# Fitting an antibody to the J domain of HscB

How do you grip a surface where oily side chains sit right beside charged ones? Our site, on the J domain of the co-chaperone HscB from Xenorhabdus nematophila, is mostly helical and mixes leucines and phenylalanines with arginines, glutamates and glutamines. Covering the hydrocarbon is favorable, but a polar group stripped of its water generally needs a new partner.

Here is the target: DYFTLFGLPARYALDRELLATRYQELQRQFHPDRFANQPEREKTLALQQATTINTGYQTLKHPLKRAEYMLSQ

And here is our starting antibody Fv: VH: QVQLVQSGAEVKKPGASVKVSCKAFGYTRTFAFAHWVRQAPGQGLEWVGWIFLVTGLTRYAQKFQGRVTMTRDTSISTAYMELSRLRSDDTAVYYCARTSLGPRLLLDSWGQGTMVTVSS VL: DIQMTQSPSSVSASVGDRVTIACQASQYIKNDLNWYQQRPGKAPQLLIYAASKLQSGVPSRFSGSGSGTDFTLTINSLQPEDFATYYCQQDYGSAYTFGGGTKLEIK

Backbone model:
Amino acid sequence: DYFTLFGLPARYALDRELLATRYQELQRQFHPDRFANQPEREKTLALQQATTINTGYQTLKHPLKRAEYMLSQ
Amino acid sequence: QVQLVQSGAEVKKPGASVKVSCKAFGYTRTFAFAHWVRQAPGQGLEWVGWIFLVTGLTRYAQKFQGRVTMTRDTSISTAYMELSRLRSDDTAVYYCARTSLGPRLLLDSWGQGTMVTVSS
Amino acid sequence: DIQMTQSPSSVSASVGDRVTIACQASQYIKNDLNWYQQRPGKAPQLLIYAASKLQSGVPSRFSGSGSGTDFTLTINSLQPEDFATYYCQQDYGSAYTFGGGTKLEIK
Repeated sequence: DYFTLFGLPARYALDRELLATRYQELQRQFHPDRFANQPEREKTLALQQATTINTGYQTLKHPLKRAEYMLSQ
Repeated sequence: QVQLVQSGAEVKKPGASVKVSCKAFGYTRTFAFAHWVRQAPGQGLEWVGWIFLVTGLTRYAQKFQGRVTMTRDTSISTAYMELSRLRSDDTAVYYCARTSLGPRLLLDSWGQGTMVTVSS
Repeated sequence: DIQMTQSPSSVSASVGDRVTIACQASQYIKNDLNWYQQRPGKAPQLLIYAASKLQSGVPSRFSGSGSGTDFTLTINSLQPEDFATYYCQQDYGSAYTFGGGTKLEIK
């Protein structure tokens, strides 16, 4: 789940600054430039991770979306 | 503080495989990547690869492509590295390393190392 | 994979000396370079990250500089506990690499 993705406790109250910092580091790790010399399969997998990371961040950073996500679990 | 405890020393014959484990203590959800780094006796550090612990995506050094497999079991906070078709020059201490809880993904926590000896 | 070349491979020095260790990347890596200290029989310990930033708990006599392809670790006023092997490591690419190491020995 998204809390696990960012290494956060599965609680509504979360440290927003830590969330943002971990998001930035994960996006740096999976940036397409870092995989430029890899086979297309590896590039595609990295892009999928970057997309998942972005979706997770957008979901958890917004209080209403975070709450809706937690209820859907 | 994260503490990384690795499995014990292994003695293998050429052509065999070895699987080393690395269990993390002192955290539950602060865990992003596990890296493996080896060091042959009297030699320098050699990065083997990483595994993204959430999804299992791996990246291996070119030298080890086709011979190394990294896996994990998140339910017991354990990462694994398996190296196949062992040769005598695979004799080394194998370290796991990982990122601590923090704003930057740095290799700031290291296991104690696992000696793997490959001899005929 | 990005190759990292360290020089010298070893250096002899005395307590109180200033020591400089060089690291060169085979391609541009911005400032994505880390330095490690490894004492005999121990796992490596992170000293410097992002070329010049000191890890928590690292004495200020250690400093790093450089960007692009050429990087330097400097140890001012060497102490007895500084006699160890030092490694650079790049984290610019998705595959990491270490330099060959520099062994710092007591003269």

Residues are numbered sequentially along each chain. Every structure and outcome here is a computed view of the interface, and none is a laboratory measurement. Each candidate is made from the best design so far, which I call the reference, and is compared with it.

## Heavy-chain L101I and light-chain D91N

We substitute heavy-chain L101I and light-chain D91N; predicted target binding is greatly diminished. In the reference, heavy-chain Leu101 rests against target Arg22, while light-chain Asp91 forms a salt bridge with target Arg28. The candidate cannot be placed reliably, so we have no new contacts to read. Losing the charge is a plausible cause, though the substitutions are not separated. We keep the starting design.

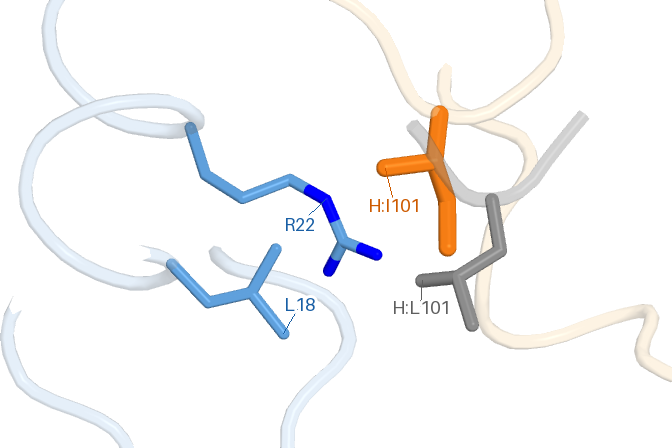
Heavy-chain L101I near target Leu18 and Arg22, with the old side chain gray, the new one orange and target residues blue. Throughout, dashed lines are the polar contacts of just the one model drawn; only those that persist from model to model count as bonds in the text.

## Heavy-chain R29F, L57I and P103N

In the heavy-chain R29F, L57I and P103N variant, the modelled interaction is strengthened. Heavy-chain Ile57 holds target Phe30 and Gln49 but lets go of Leu45, and heavy-chain Phe52 now reaches that same glutamine. The new residues at 29 and 103 only graze the target where their predecessors packed. Repacking around the glutamine may help, but no single substitution can claim the gain. All three enter the reference.

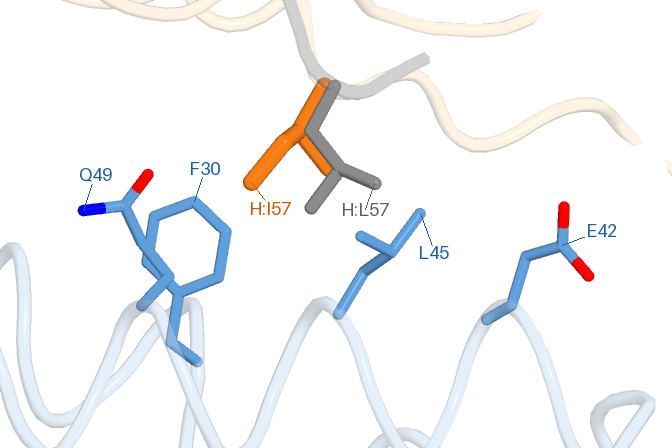
Heavy-chain L57I with target Phe30, Glu42, Leu45 and Gln49.

## Heavy-chain L101I and R104K

The heavy-chain L101I and R104K variant is expected to keep roughly the affinity of the reference, which stays in place. Heavy-chain Lys104 avoids the arginine's close approach to positively charged target Arg28, but heavy-chain Ile101 loses target Arg22. Less repulsion may be offsetting less packing.

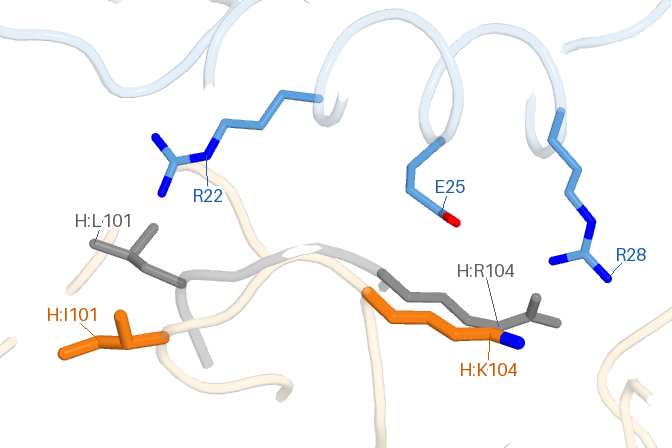
Heavy-chain R104K and L101I with target Arg22, Glu25 and Arg28.

## Heavy-chain F31D, F52Y and L101I

We substitute heavy-chain F31D, F52Y and L101I; predicted binding is about preserved. Heavy-chain Asp31 gives up the ring's contacts with target Phe6, Arg22 and Leu26. Heavy-chain Tyr52 keeps its packing and adds a hydrogen bond to the backbone of target Leu5, while heavy-chain Ile101 retains target Arg22. Gain and loss may cancel, and the reference is unchanged.

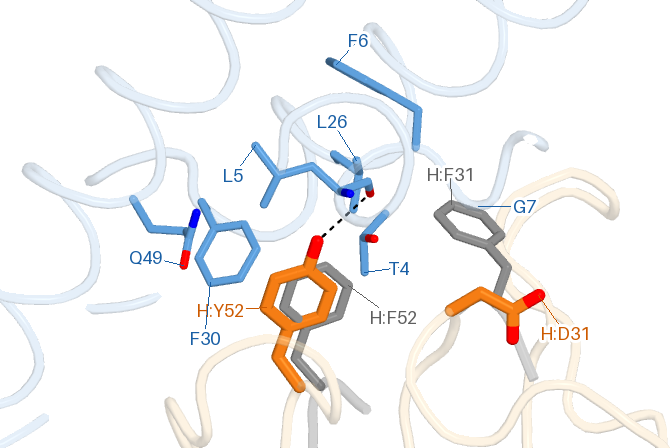
Heavy-chain F52Y and F31D with target Leu5, Phe6, Leu26, Phe30 and Gln49.

## Heavy-chain L106A and light-chain D32Y

In the variant with heavy-chain L106A and light-chain D32Y, the computed interaction is strengthened. Light-chain Tyr32 trades the aspartate's salt bridge with target Arg28 for packing against it, and heavy-chain Leu105 joins in. Arginine's flat, charged end suits an aromatic neighbor, which may explain the gain. Heavy-chain position 106 has no lasting contact before or after, but could act indirectly. We carry both substitutions forward.

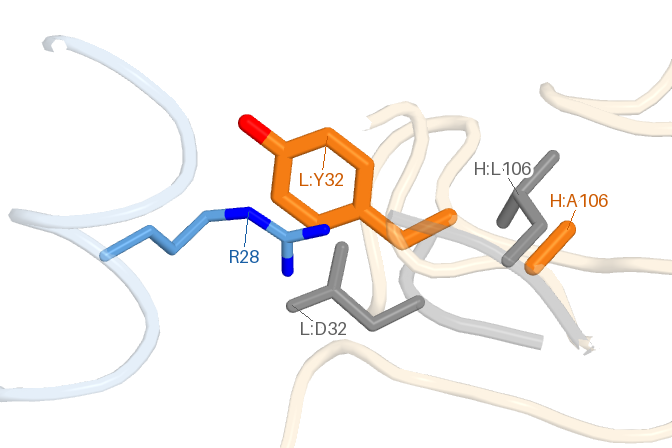
Light-chain D32Y and heavy-chain L106A with target Arg28.

## Light-chain G93I

The light-chain G93I variant is expected to lose affinity. Glycine's backbone hydrogen bond to target Arg34 gives way to isoleucine packing, and light-chain Asp91 loses its salt bridge with target Arg28. A side chain here seems to disturb the loop, so we keep glycine.

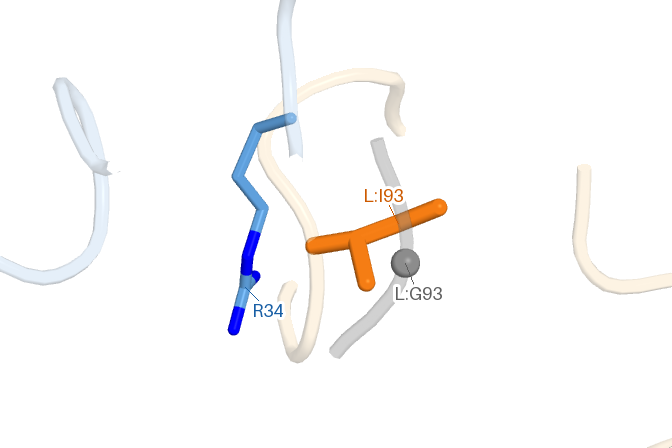
Light-chain G93I beside target Arg34.

## Light-chain G93N

We substitute light-chain G93N; predicted binding is diminished. Asparagine also leans on target Arg34 at the expense of the backbone bond, and light-chain Tyr96 loses its hydrogen bond to target Gln29. Polar and oily replacements both fall short, suggesting a problem of space or backbone shape. The reference stands.

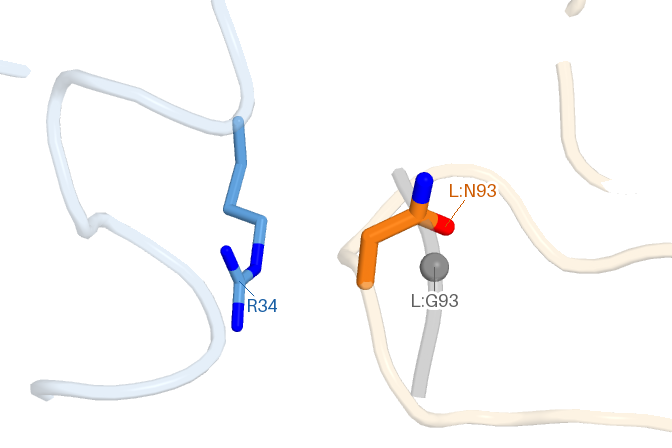
Light-chain G93N beside target Arg34.

## Heavy-chain I57T

In the heavy-chain I57T variant, the modelled interaction is greatly weakened. In the current reference, the isoleucine touches target Phe30, Leu45 and Gln49. Threonine keeps the phenylalanine and hydrogen-bonds to the glutamine, but loses the leucine. A new polar bond apparently cannot repay the lost hydrophobic cover, and isoleucine stays.

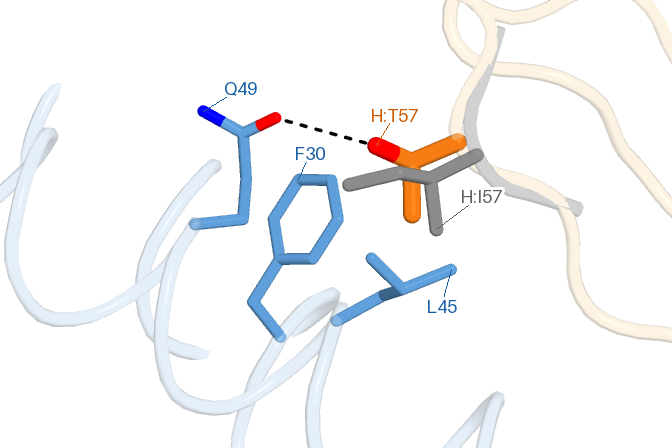
Heavy-chain I57T with target Phe30, Leu45 and Gln49.

## Heavy-chain R59L

The heavy-chain R59L variant is expected to gain affinity. Leucine surrenders a hydrogen bond to the backbone of target Arg34, but nestles against that residue while keeping target Phe35 and Gln38. Nearby, heavy-chain Ile57 reaches target Phe35, and the backbone of heavy-chain Tyr60 bonds to target Gln38. A compact, neutral side chain probably fits better beside a ring and a positive charge. This candidate becomes the reference.

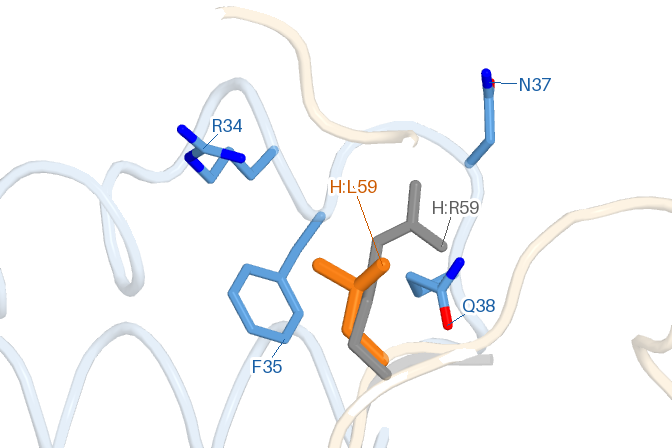
Heavy-chain R59L with target Arg34, Phe35, Asn37 and Gln38.

## Heavy-chain L59R and N103T

We substitute heavy-chain L59R and N103T; predicted binding is sharply diminished. Arginine recovers its bond to the target backbone but does not pack against target Arg34 or Phe35. Heavy-chain Thr103 loses the backbone hydrogen bond that asparagine now makes to target Glu25. Undoing the leucine likely hurts, and threonine may add to the cost. We keep neither.

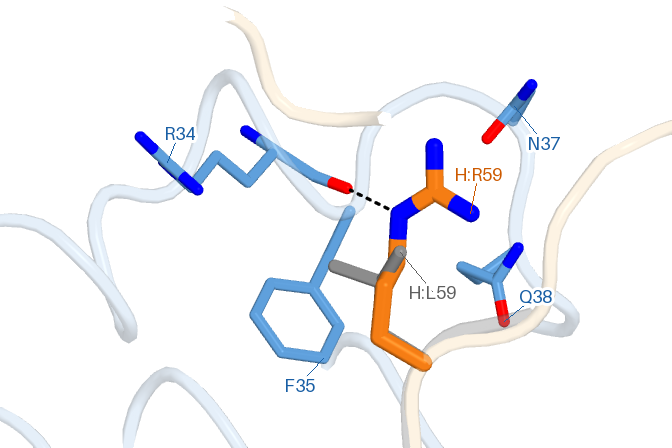
Heavy-chain L59R with target Arg34, Phe35, Asn37 and Gln38.

## Heavy-chain L59W

In the heavy-chain L59W variant, the computed interaction is greatly weakened. Tryptophan meets target Arg34, Phe35 and Gln38 just as leucine does, so the contacts do not explain the drop. The large ring may simply fit awkwardly. Leucine remains.

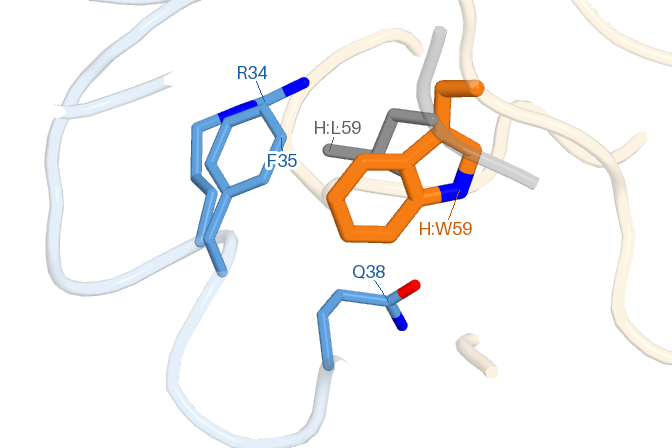
Heavy-chain L59W with target Arg34, Phe35 and Gln38.

## Heavy-chain I57V and L59D

The heavy-chain I57V and L59D variant is expected to lose a great deal of affinity. The shorter valine no longer reaches target Phe35 or Leu45. Aspartate keeps only target Phe35 and forms no salt bridge with target Arg34, despite their opposite charges. Together they appear to thin out the hydrophobic patch, and we set the candidate aside.

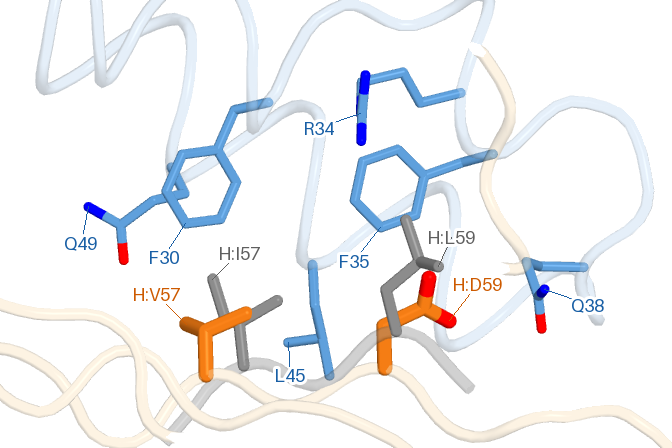
Heavy-chain I57V and L59D with target Phe30, Arg34, Phe35, Gln38, Leu45 and Gln49.

## Heavy-chain T55V and light-chain Y96F

We substitute heavy-chain T55V and light-chain Y96F; predicted binding is greatly diminished. Each substitution roughly preserves shape but removes a hydroxyl. Heavy-chain Val55 cannot hydrogen-bond to target Gln49, nor light-chain Phe96 to target Gln29, and only glancing contact remains. Leaving those amides without their partners is probably costly, though we cannot say which matters more. The reference holds.

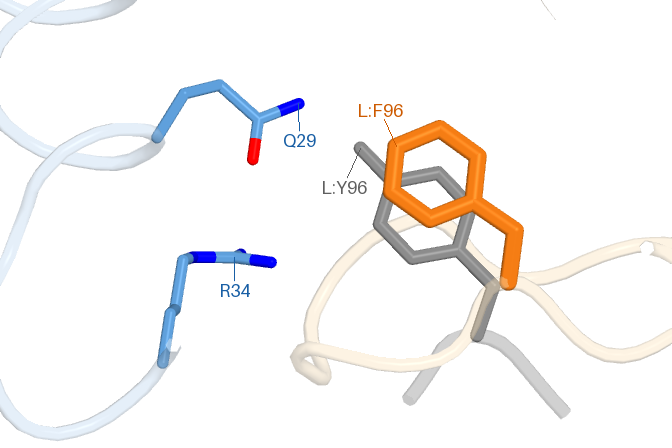
Light-chain Y96F with target Gln29 and Arg34.

## Heavy-chain F33G and light-chain D91G

In the variant with heavy-chain F33G and light-chain D91G, the modelled interaction is severely weakened. Removing the ring ends its packing against target Leu26, Gln29 and Phe30. Light-chain Gly91 keeps a backbone bond to target Arg34 but loses its hold on target Arg28, salt bridge included. Either loss could matter, and neither substitution is retained.

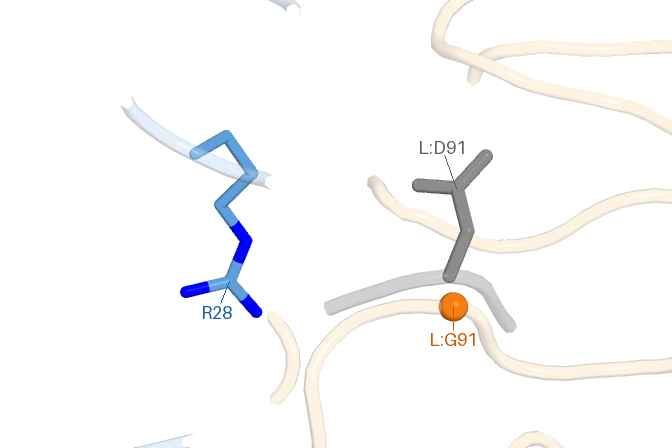
Light-chain D91G beside target Arg28.

## Heavy-chain T55H and light-chain Y96M

The variant with heavy-chain T55H and light-chain Y96M is expected to lose affinity. Histidine preserves the hydrogen bond to target Gln49. Methionine drops the one to target Gln29, although light-chain Asp91 picks up that glutamine. Having partners for the amides may be why this setback is milder than with valine and phenylalanine. We stay with the reference.

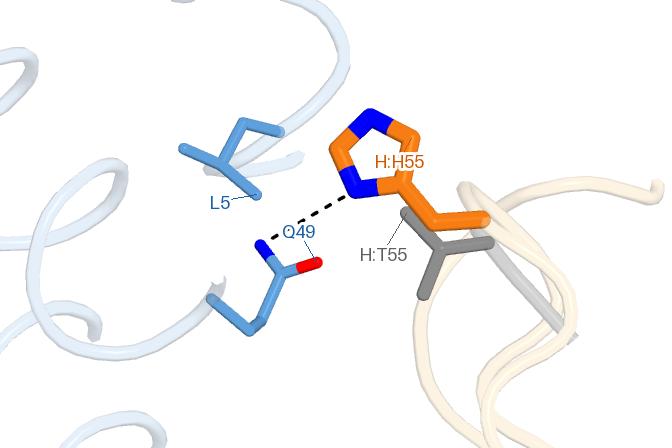
Heavy-chain T55H with target Leu5 and Gln49.

## Heavy-chain F33S

We substitute heavy-chain F33S; predicted binding is diminished. Serine hydrogen-bonds to target Gln29, but the ring's packing across target Leu26, Gln29 and Phe30 disappears, as does the bond from light-chain Tyr96. With this position changed alone, we can infer that broad cover serves better here than a small polar group. Phenylalanine stays.

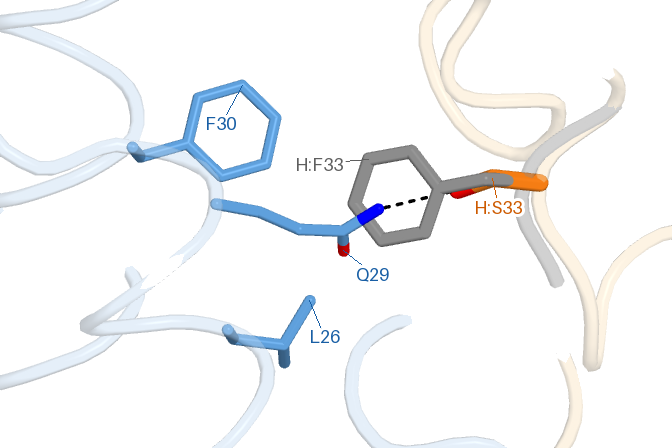
Heavy-chain F33S with target Leu26, Gln29 and Phe30.

## Light-chain G93T and S94V

In the light-chain G93T and S94V variant, the computed interaction is greatly weakened. Valine improves on serine's reach, adding a backbone bond with target Arg34 and packing against target Phe35 and Gln38. But threonine loses glycine's backbone bond, and heavy-chain Phe33 and Trp50 both shed contacts. The local gain may come at the expense of the wider fit, so the reference is unchanged.

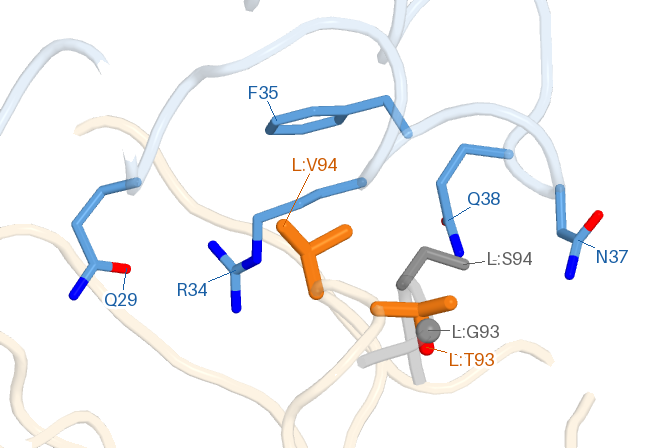
Light-chain S94V and G93T near target Arg34, Phe35 and Gln38, with the old binder laid onto the new pose.

## Heavy-chain F31L and G102S

The heavy-chain F31L and G102S variant is expected to keep about the same affinity. Leucine loses target Phe6 and only brushes target Gly7 and Arg22, while serine remains as peripheral as glycine. Heavy-chain Arg104 exchanges its backbone bond to target Glu25 for a salt bridge, which may compensate. We do not adopt the pair.

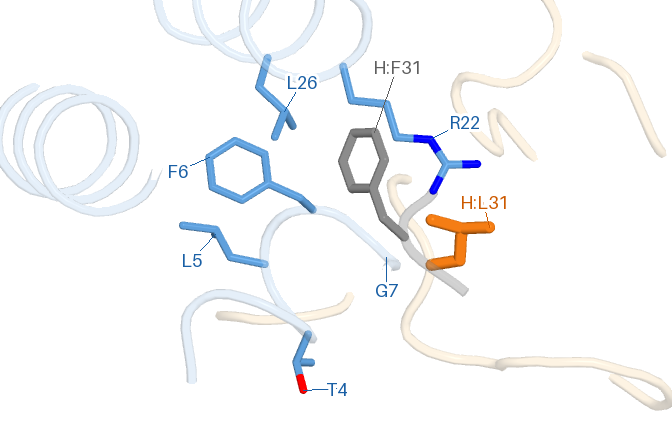
Heavy-chain F31L with target Phe6, Gly7, Arg22 and Leu26.

## Heavy-chain R29F, L57I, R59L, P103N and L106A with light-chain D32Y

The best design overall is the reference established by heavy-chain R59L. Its interface is modelled with confidence, and it is predicted to bind far better than our starting antibody.

Here is its sequence: VH: QVQLVQSGAEVKKPGASVKVSCKAFGYTFTFAFAHWVRQAPGQGLEWVGWIFLVTGITLYAQKFQGRVTMTRDTSISTAYMELSRLRSDDTAVYYCARTSLGNRLALDSWGQGTMVTVSS VL: DIQMTQSPSSVSASVGDRVTIACQASQYIKNYLNWYQQRPGKAPQLLIYAASKLQSGVPSRFSGSGSGTDFTLTINSLQPEDFATYYCQQDYGSAYTFGGGTKLEIK

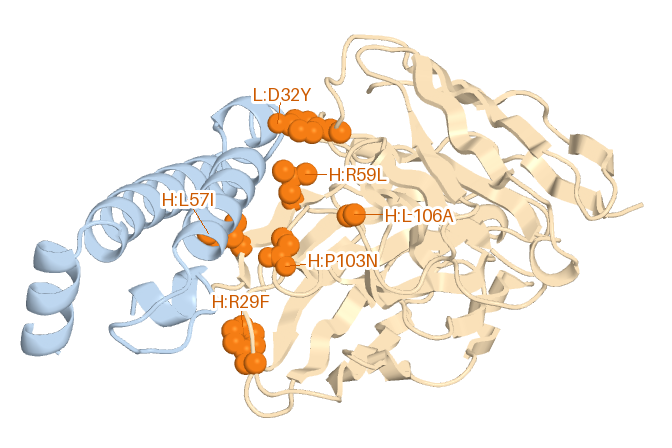
The whole final complex, with the target pale blue, the binder pale orange and side chains that differ from the start as orange spheres.

So what does this target want? The predictions favor a hydrophobic center, with heavy-chain Phe33, Trp50, Phe52 and Ile57 gathered around target Phe30. Beside it, they favor a medium-sized aliphatic residue, heavy-chain Leu59, against target Arg34, Phe35 and Gln38.

Around that center, they favor hydrogen-bonding partners for the glutamines: heavy-chain Thr55 for target Gln49 and light-chain Tyr96 for target Gln29, although these are only changed together. Target Arg28 is best served by the arrangement that combines a carboxylate at light-chain 91 with an aromatic ring at light-chain 32. Light-chain 93 does best as glycine, whose backbone bonds to target Arg34. Heavy-chain positions 31, 101, 102 and 104 look more forgiving, at least in some combinations.

The predictions argue against small residues at heavy-chain 33, threonine at heavy-chain 57, charge or great bulk at heavy-chain 59, and added side chains at light-chain 93. In the hydrophobic patch, they favor keeping well-fitted packing over trading it for a new hydrogen bond.